Interviewer: How does a small helical binder cover a surface where aromatic and aliphatic side chains lie among charged ones, which are costly to strip of water? That is the problem posed by this site on endoribonuclease YbeY from Eubacteriales.

The target sequence is: MAVTVYNRQKIISLPREIISLIKKGVRLCARQNGFTHPYDVWITLVDNDRIAQINEEHRNIQAPTDVLSFPLLDFSGGVLDIQPGDIDPHTKRVALGDIIISVEKAQEQADAYGHSFEREIAFLAVHGMLHLLGYDHEQPDEEKDMIQRQERVLQELNLPR

The 63-residue minibinder starts as: MNAEELKAYIGKRPKGILKNPTKASLKAGIIEVSHVLLENRESPDWDFFFDEKLKLRGSFANQ

The predicted pose of the binder on its target:
């Protein structure tokens, strides 16, 4: 499994333990949700200005957001559809997609919610990972399901509410 | 494809990597740029390649 993290911001100092926590959260999310194929996930950590630029260019929303996800797999009949073209011919891993997180927004939300930064950044990484795995939260029952899945990962990371 | 080869290819086609994109060819391009990004983490061109990846992502989503 290859979870790659690029730190592309200088607003918040990120110790190595934070990077490791993000990777662990993503790996646990895959395991808890039964995704057993070798995979690639690319995570890019940015500030509010950068994520707002990306959000405007790709979603036509001119505002900072906390996390953006760019899945590469299709969902068919409620199940991920893995085709030969989804497998990287060099690594033999499934390319799941990209997660872009504003660490600046994560800090703001941690402060607002009274959570640790560690919990908030792990929450956002897991949230993005669930989207790459085909989960969504457009309906109330889907939202409840995603929240429960996120909390299960955070519990295993020893980052409960 | 390495970073210099990809940069030259992209520079000749500023509205995207591929002339006749399909979902499969866009995914292949996204995977290729992802390797360039990993192999060139400290490159001054990193942000350029990342932006090109995002353009491919946008085209992929529109397929």
């Amino acid at each position: 499994m290859a979870v790659t993290v690029y730190n592309r911001q200088k607003i918040i100092s990120l110790p190595r333990e934070i990077i490791s926590l993000i990777k662990k959260g993503v790996r646990l999310c895959a395991r808890q949700n039964g995704f057993t194929h070798p995979y690639d996930v690319w995570i890019t950590l940015v500030d509010n200005d950068r994520i707002a630029q990306i959000n405007e260019e790709h979603r036509n929303i001119q505002a900072p957001t906390d996390v953006l996800s760019f899945p590469l797999l299709d969902f068919s009949g409620g199940v991920l559809d893995i085709q030969p073209g989804d497998i990287d011919p060099h690594t033999k891993r499934v390319a799941l997609g990209d997660i872009i997180i504003s660490v600046e927004k994560a800090q703001e939300q941690a402060d607002a919610y009274g959570h640790s930064f560690e919990r908030e950044i792990a929450f956002l990484a897991v949230h993005g990972m669930l989207h790459l795995l085909g989960y969504d939260h457009e309906q109330p029952d889907e939202e409840k399901d995603m929240i429960q899945r996120q909390e299960r990962v955070l519990q295993e990371l020893n980052l409960p509410r | 494809m390495n970073a210099e080869e990809l940069k030259a290819y992209i520079g000749k086609r500023p509205k995207g990597i591929l002339k006749n994109p399909t979902k499969a060819s866009l995914k292949a391009g996204i995977i290729e740029v992802s390797h360039v990004l990993l192999e060139n983490r400290e490159s001054p061109d990193w942000d350029f390649f990342f932006d090109e990846k995002l353009k491919l992502r946008g085209s992929f989503a529109n397929q």

Designer: Every structure here is computed, and every gain, loss or tie is likewise an estimate rather than a measurement. The binder's second helix lies along target Trp42, Leu72 and Asp88, and the following loop meets the strand carrying target Val5 and Tyr6. Its third helix runs from target Arg8 past Ile100 to Phe70.

Interviewer: The first step is D47E+L54F+F60I, all in the third helix. How does it fare?

Designer: The calculation is essentially indifferent, so the start remains the parent sequence, the one we build on. Glu47 keeps the salt bridge to target Arg8 and adds Arg50. Where Leu54 meets target Ile54, Phe54 reaches His58, Phe70, Asp98 and Ile100. Ile60, however, only grazes target Leu72, which Phe60 rests against. Gains and losses may cancel.

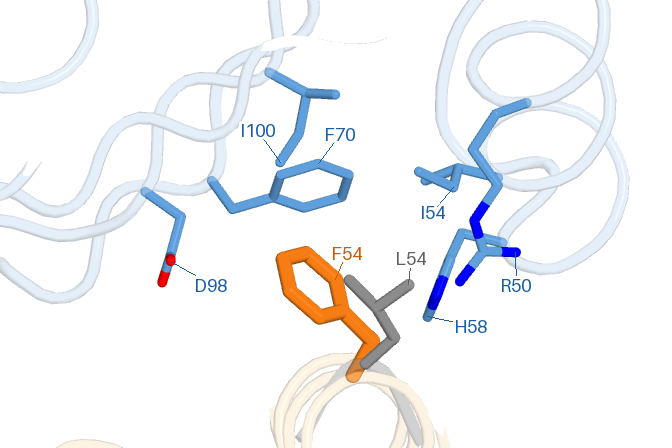
L54F near target Ile54, His58, Phe70 and Ile100, with the old side chain gray, the new one orange and target residues blue. Only one of the repeated predictions is pictured each time, with dashes for its possible hydrogen bonds; only those that persist from model to model count as bonds in the text.

Interviewer: What about L37D+D47L?

Designer: It is strongly disfavored by the calculation, and no reliable placement emerges. Leu47 cannot form the aspartate's salt bridge with target Arg8, while Asp37 puts a charge where leucine brushes target Tyr6. Either swap could be responsible.

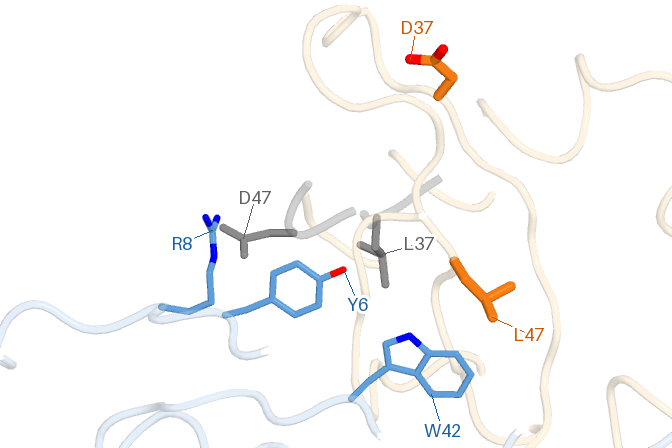
D47L and L37D overlaid on the parent pose, beside target Tyr6, Arg8 and Trp42.

Interviewer: And L54F+G58F?

Designer: The calculation favors it, and it becomes the parent sequence. Phe54 trades target Ile54 for Phe70, Asp98 and Ile100. Gly58 hardly reaches target His58, whereas Phe58 lies against both Glu57 and His58. Binder Phe50 also gains target Arg50 and Ile54. The larger rings probably fill this stretch better, though neither swap is isolated.

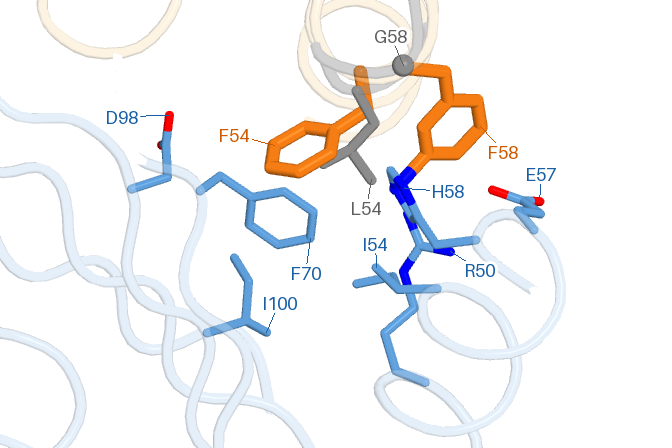
L54F and G58F among target Glu57, His58, Phe70, Asp98 and Ile100.

Interviewer: How does F50L+F58S compare?

Designer: That pair is disfavored and is set aside. Phe50 sits against target Thr44, Arg50, Ile54 and Ile100, but leucine only skims Thr44 and Arg50. Ser58 retains just a trace of contact with target His58. Binder Asp51 also ends up near target Glu57, so repulsion may add to the lost packing.

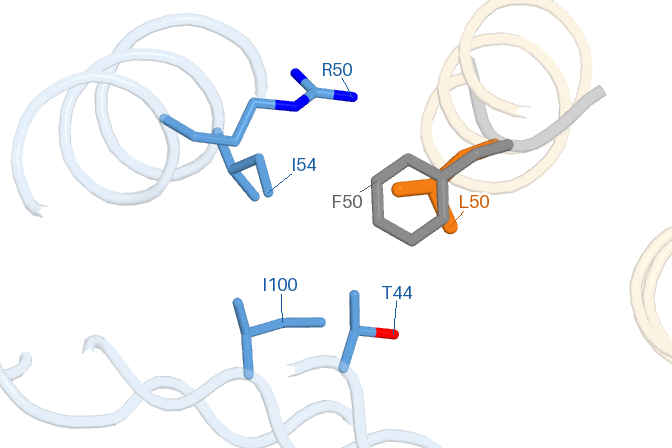
F50L beside target Thr44, Arg50, Ile54 and Ile100.

Interviewer: What happens with W46Y+R57W?

Designer: The calculation disfavors it. Tyr46 meets target Tyr6 and Arg8, as tryptophan does. Trp57 preserves the hydrogen bonding to the backbone of target Phe70 and Pro71, but trades packing against Leu72 for Pro71 and lacks arginine's salt bridge with Asp98. Binder Lys23 also loses its bridge to target Asp74, so weaker charge pairing may contribute.

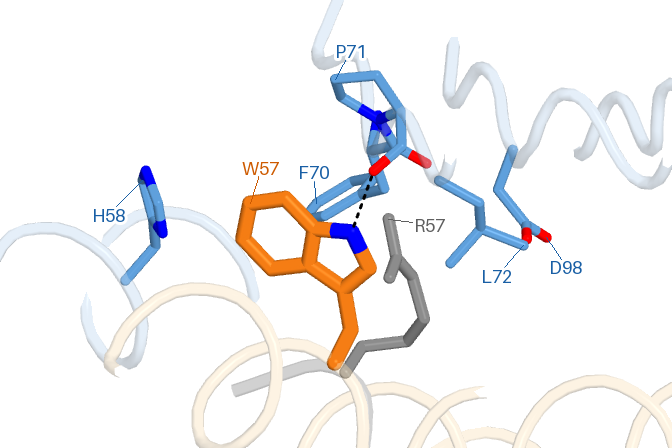
R57W beside target Phe70, Pro71, Leu72 and Asp98.

Interviewer: And F58I+F60A?

Designer: It is disfavored by a wide margin. Ile58 scarcely reaches target Glu57 and His58, and Ala60 makes no lasting contact where Phe60 meets target Leu72. Both replacements are nonpolar, which suggests that size and shape matter at this end of the helix.

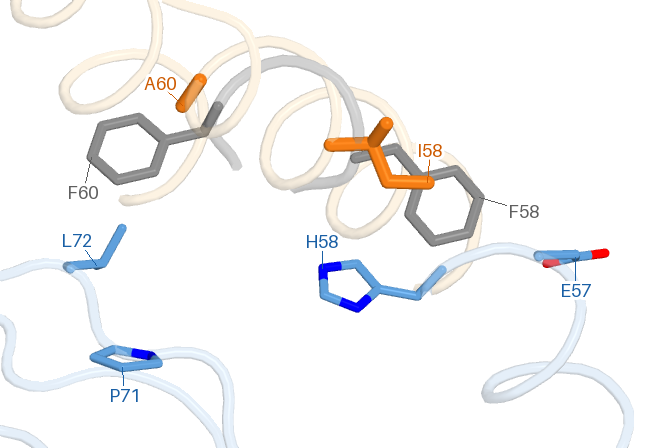
F58I and F60A with target Glu57, His58, Pro71 and Leu72.

Interviewer: Where does R41V+R57K land?

Designer: Far below the parent sequence, disfavored and without a dependable pose. Arg41, in the binder's loop, hydrogen-bonds to the backbone of target Val5 and lies along Tyr6. Valine's short side chain cannot donate such a bond. Lys57 keeps the charge but lacks the broad guanidinium group, which may matter at the backbone of target Phe70 and Pro71.

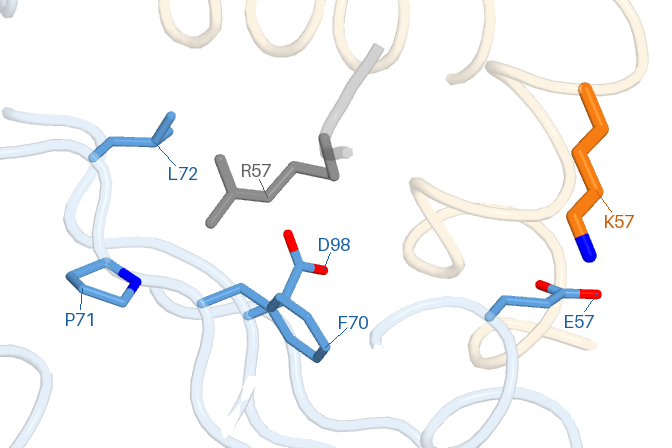
R57K overlaid on the parent pose, near target Phe70, Pro71 and Asp98.

Interviewer: What about F50Y+F54V?

Designer: It is neither favored nor disfavored, and the parent sequence stays. Tyr50 keeps only target Thr44. Val54 gives up target Phe70, Asp98 and Ile100 for a glancing approach to Glu57 and His58. Binder Arg57 loses its hydrogen bonding to the target backbone but settles against Asp98. The contacts do not explain why these losses cost so little.

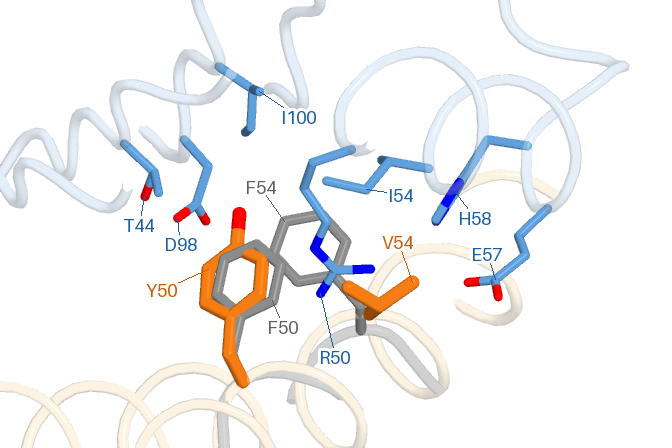
F50Y and F54V among target Thr44, Ile54, His58 and Ile100.

Interviewer: In the second helix, how does I31R+L38P do?

Designer: The calculation heavily disfavors it and finds no convincing arrangement. Ile31 fits against target Asp88 and Ala95, where arginine may be too long despite its complementary charge. Leu38 hydrogen-bonds through its backbone to target Tyr6, and proline could distort that helical turn.

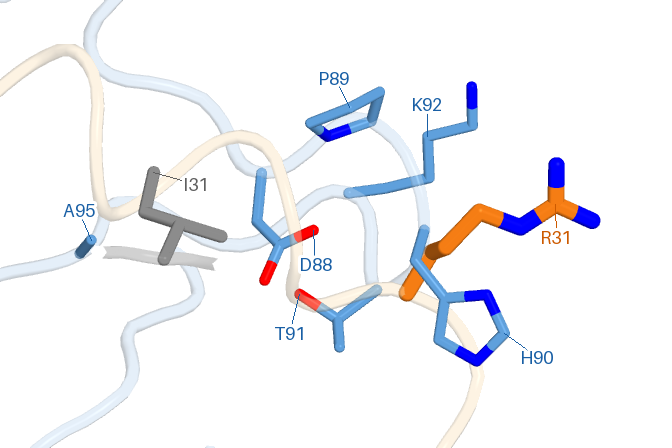
I31R overlaid on the parent pose, near target Asp88, His90 and Ala95.

Interviewer: And I31M+S34G+F60R?

Designer: This step is also strongly disfavored, with the pose left uncertain. Methionine is more flexible than the isoleucine beside target Ala95. Glycine removes the side chain touching target Trp42 and tends to loosen helices, while Arg60 brings a charge to the position facing nonpolar target Leu72. Their effects cannot be separated.

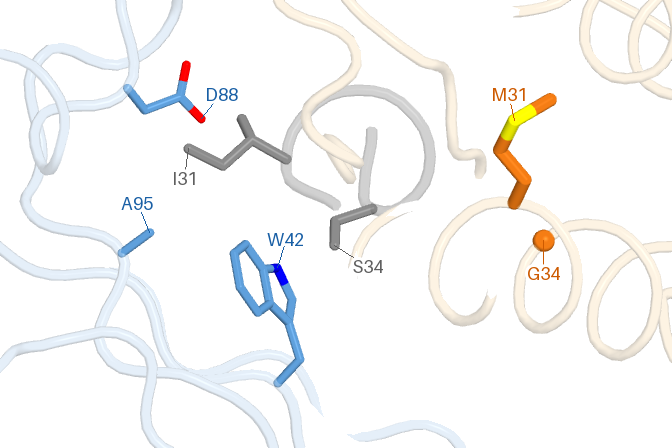
I31M and S34G overlaid on the parent pose, with target Trp42, Asp88 and Ala95.

Interviewer: What does F50L+F60P give?

Designer: A sharply disfavored variant that cannot be placed reliably. It removes the rings lying against target Thr44 and Leu72, and proline may also disturb the end of the third helix.

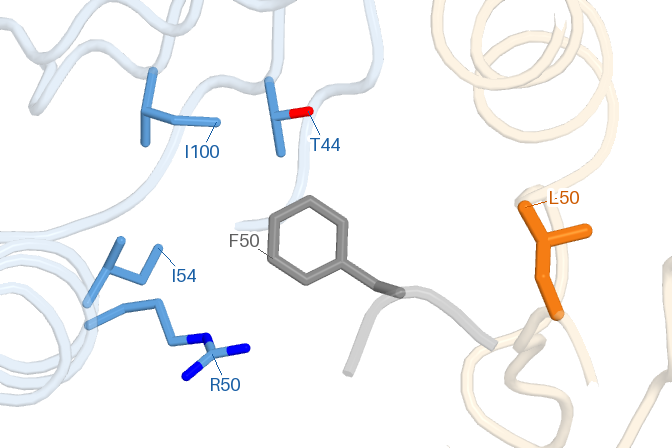
F50L overlaid on the parent pose, beside target Thr44, Arg50, Ile54 and Ile100.

Interviewer: How about K12S+P14V+R57L?

Designer: It is favored by the calculation, and all three swaps enter the parent sequence. Leu57 rests against target Phe70 and Asp98, giving up arginine's hydrogen bonding, salt bridge and Leu72 contact. Binder Phe54 gains target Ile54 and His58 while leaving Asp98; Phe50 loses target Ile54, and Phe58 loses target Glu57. A compact nonpolar residue may be cheaper to bury here. Positions 12 and 14 make no persistent target contact before or after, but removing proline could steady the first helix, so leucine cannot take sole credit.

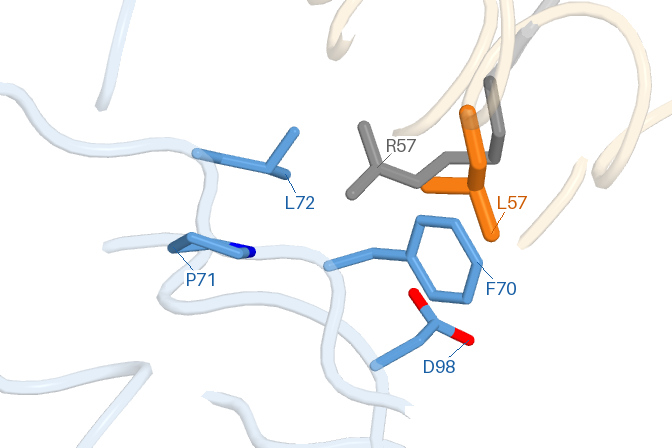
R57L beside target Phe70, Pro71, Leu72 and Asp98.

Interviewer: From there, what about R41L+F54L?

Designer: The calculation strongly disfavors it, leaving no trustworthy pose. Leucine's side chain cannot reproduce the Arg41 hydrogen bond to target Val5, and Leu54 probably covers less of target Ile54, His58, Phe70 and Ile100 than the ring does.

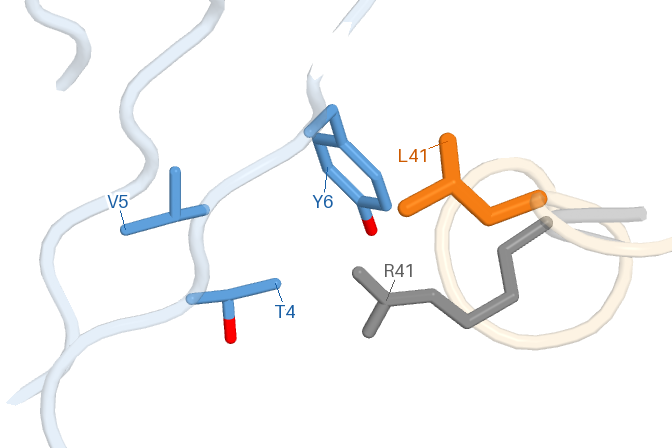
R41L overlaid on the parent pose, next to target Thr4, Val5 and Tyr6.

Interviewer: And S34F+F50T+F58G?

Designer: It is heavily disfavored. Phe34 adds target Asp40 to serine's Trp42 contact, and binder Leu37 and Leu38 also gather against Trp42. But Thr50 meets target Tyr6 instead of Thr44, Gly58 only grazes target His58 and Phe70, and Phe54 leaves that same Phe70. Binder Leu38 and Arg41 lose their hydrogen bonds to the target strand. The new packing apparently cannot repay those losses.

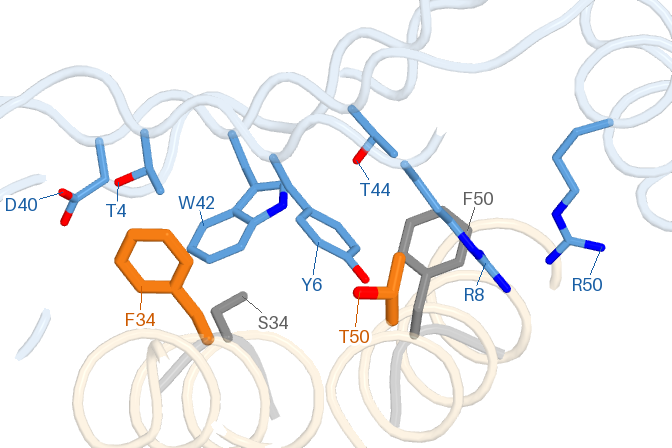
S34F and F50T with target Tyr6, Asp40, Trp42 and Thr44.

Interviewer: How does L37F+D51E fare?

Designer: It is disfavored by a large margin, with no clear placement. Leu37 only brushes target Tyr6, and glutamate could in principle keep the Asp51 salt bridge to target Arg50. The contacts offer no clear explanation, although the added bulk may fit poorly.

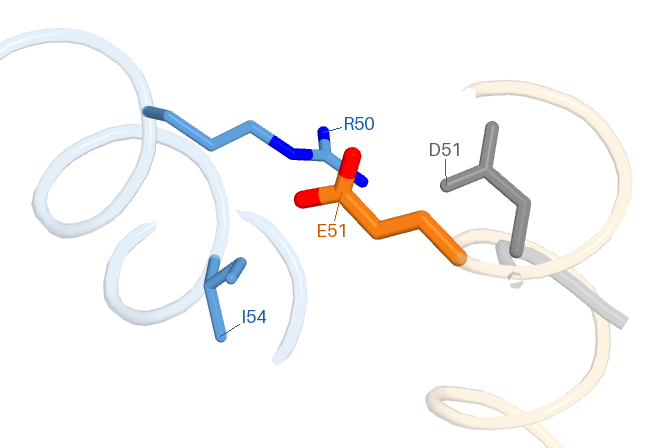
D51E overlaid on the parent pose, beside target Arg50 and Ile54.

Interviewer: What happens with K27V+F50T?

Designer: The calculation strongly disfavors it, and the binder shifts. Lys27 hydrogen-bonds to the backbone of target Leu72 and pairs with Asp86, while Phe50 covers target Thr44. Neither replacement holds a steady contact. Binder Leu38 and Arg41 also lose their hydrogen bonds to target Tyr6 and Val5, so the disruption spreads beyond the swaps.

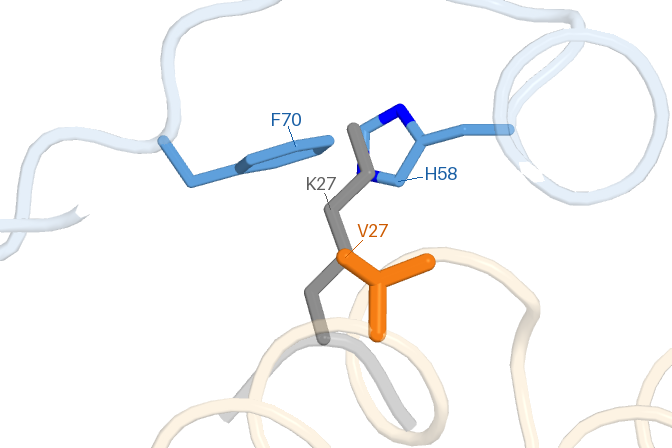
K27V with the old binder overlaid on the new pose, near target His58 and Phe70.

Interviewer: And K23R+D47V+F50Y?

Designer: That combination is greatly disfavored, and its pose is unresolved. Arg23 keeps the charge that pairs with target Asp74, and Tyr50 still meets target Thr44 in the earlier neutral step. Suspicion therefore falls on Val47, which cannot bridge to target Arg8, though no variant isolates it.

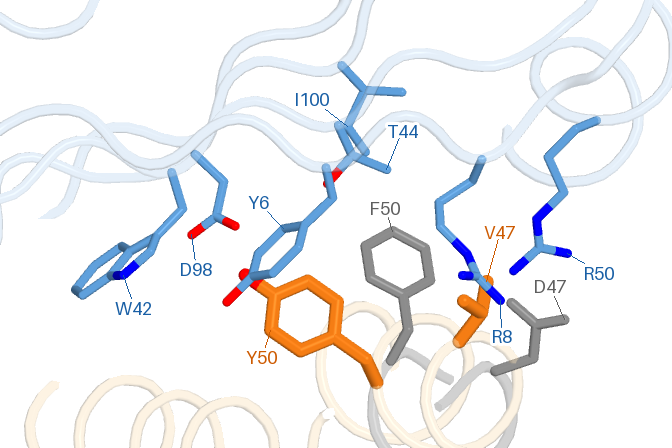
F50Y and D47V overlaid on the parent pose, near target Arg8, Thr44 and Arg50.

Interviewer: Which design ranks highest overall?

Designer: The one carrying K12S+P14V+L54F+R57L+G58F. The calculation favors it far above the start and predicts its interface with confidence.

Its sequence is: MNAEELKAYIGSRVKGILKNPTKASLKAGIIEVSHVLLENRESPDWDFFFDEKFKLLFSFANQ

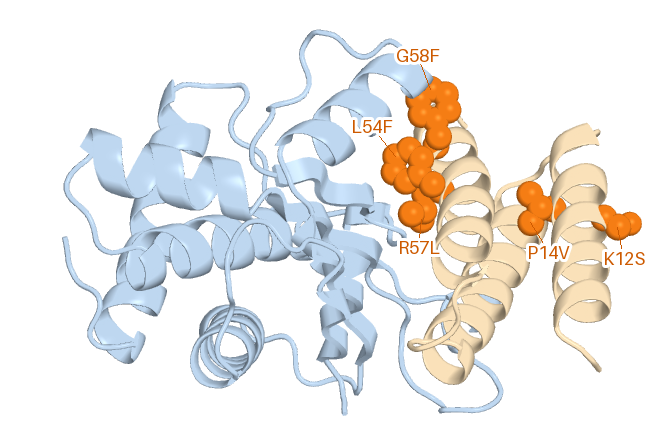
The whole final complex, with the target pale blue, the binder pale orange and side chains that differ from the start as orange spheres.

Interviewer: So what does this target want from a binder?

Designer: The predictions favor a broad nonpolar face on the third helix: Phe54, Leu57 and Phe58 over the patch formed by target Ile54, His58, Phe70 and Ile100, flanked by Phe50 on target Thr44 and Phe60 on target Leu72. There is some latitude, since Tyr50, Val54 and Ile60 each appear in neutral combinations. Binder Ile30, Ile31, Ser34 and Trp46 extend the packing.

Around that face, the favored designs keep complementary charges, with binder Lys23, Lys27 and Lys53 facing target Asp74, Asp86 and Asp98, and binder Asp47 and Asp51 facing target Arg8 and Arg50. They also keep hydrogen bonds from His35 to target Asp88, and from Arg41 and the Leu38 backbone to the target's Val5 and Tyr6 strand.

Because the swaps come in groups, the warnings are inferences. The predictions argue against nonpolar residues at binder positions 27, 41 and 47, against losing the rings at 50 and 58, and against putting proline or glycine into the contacting helices.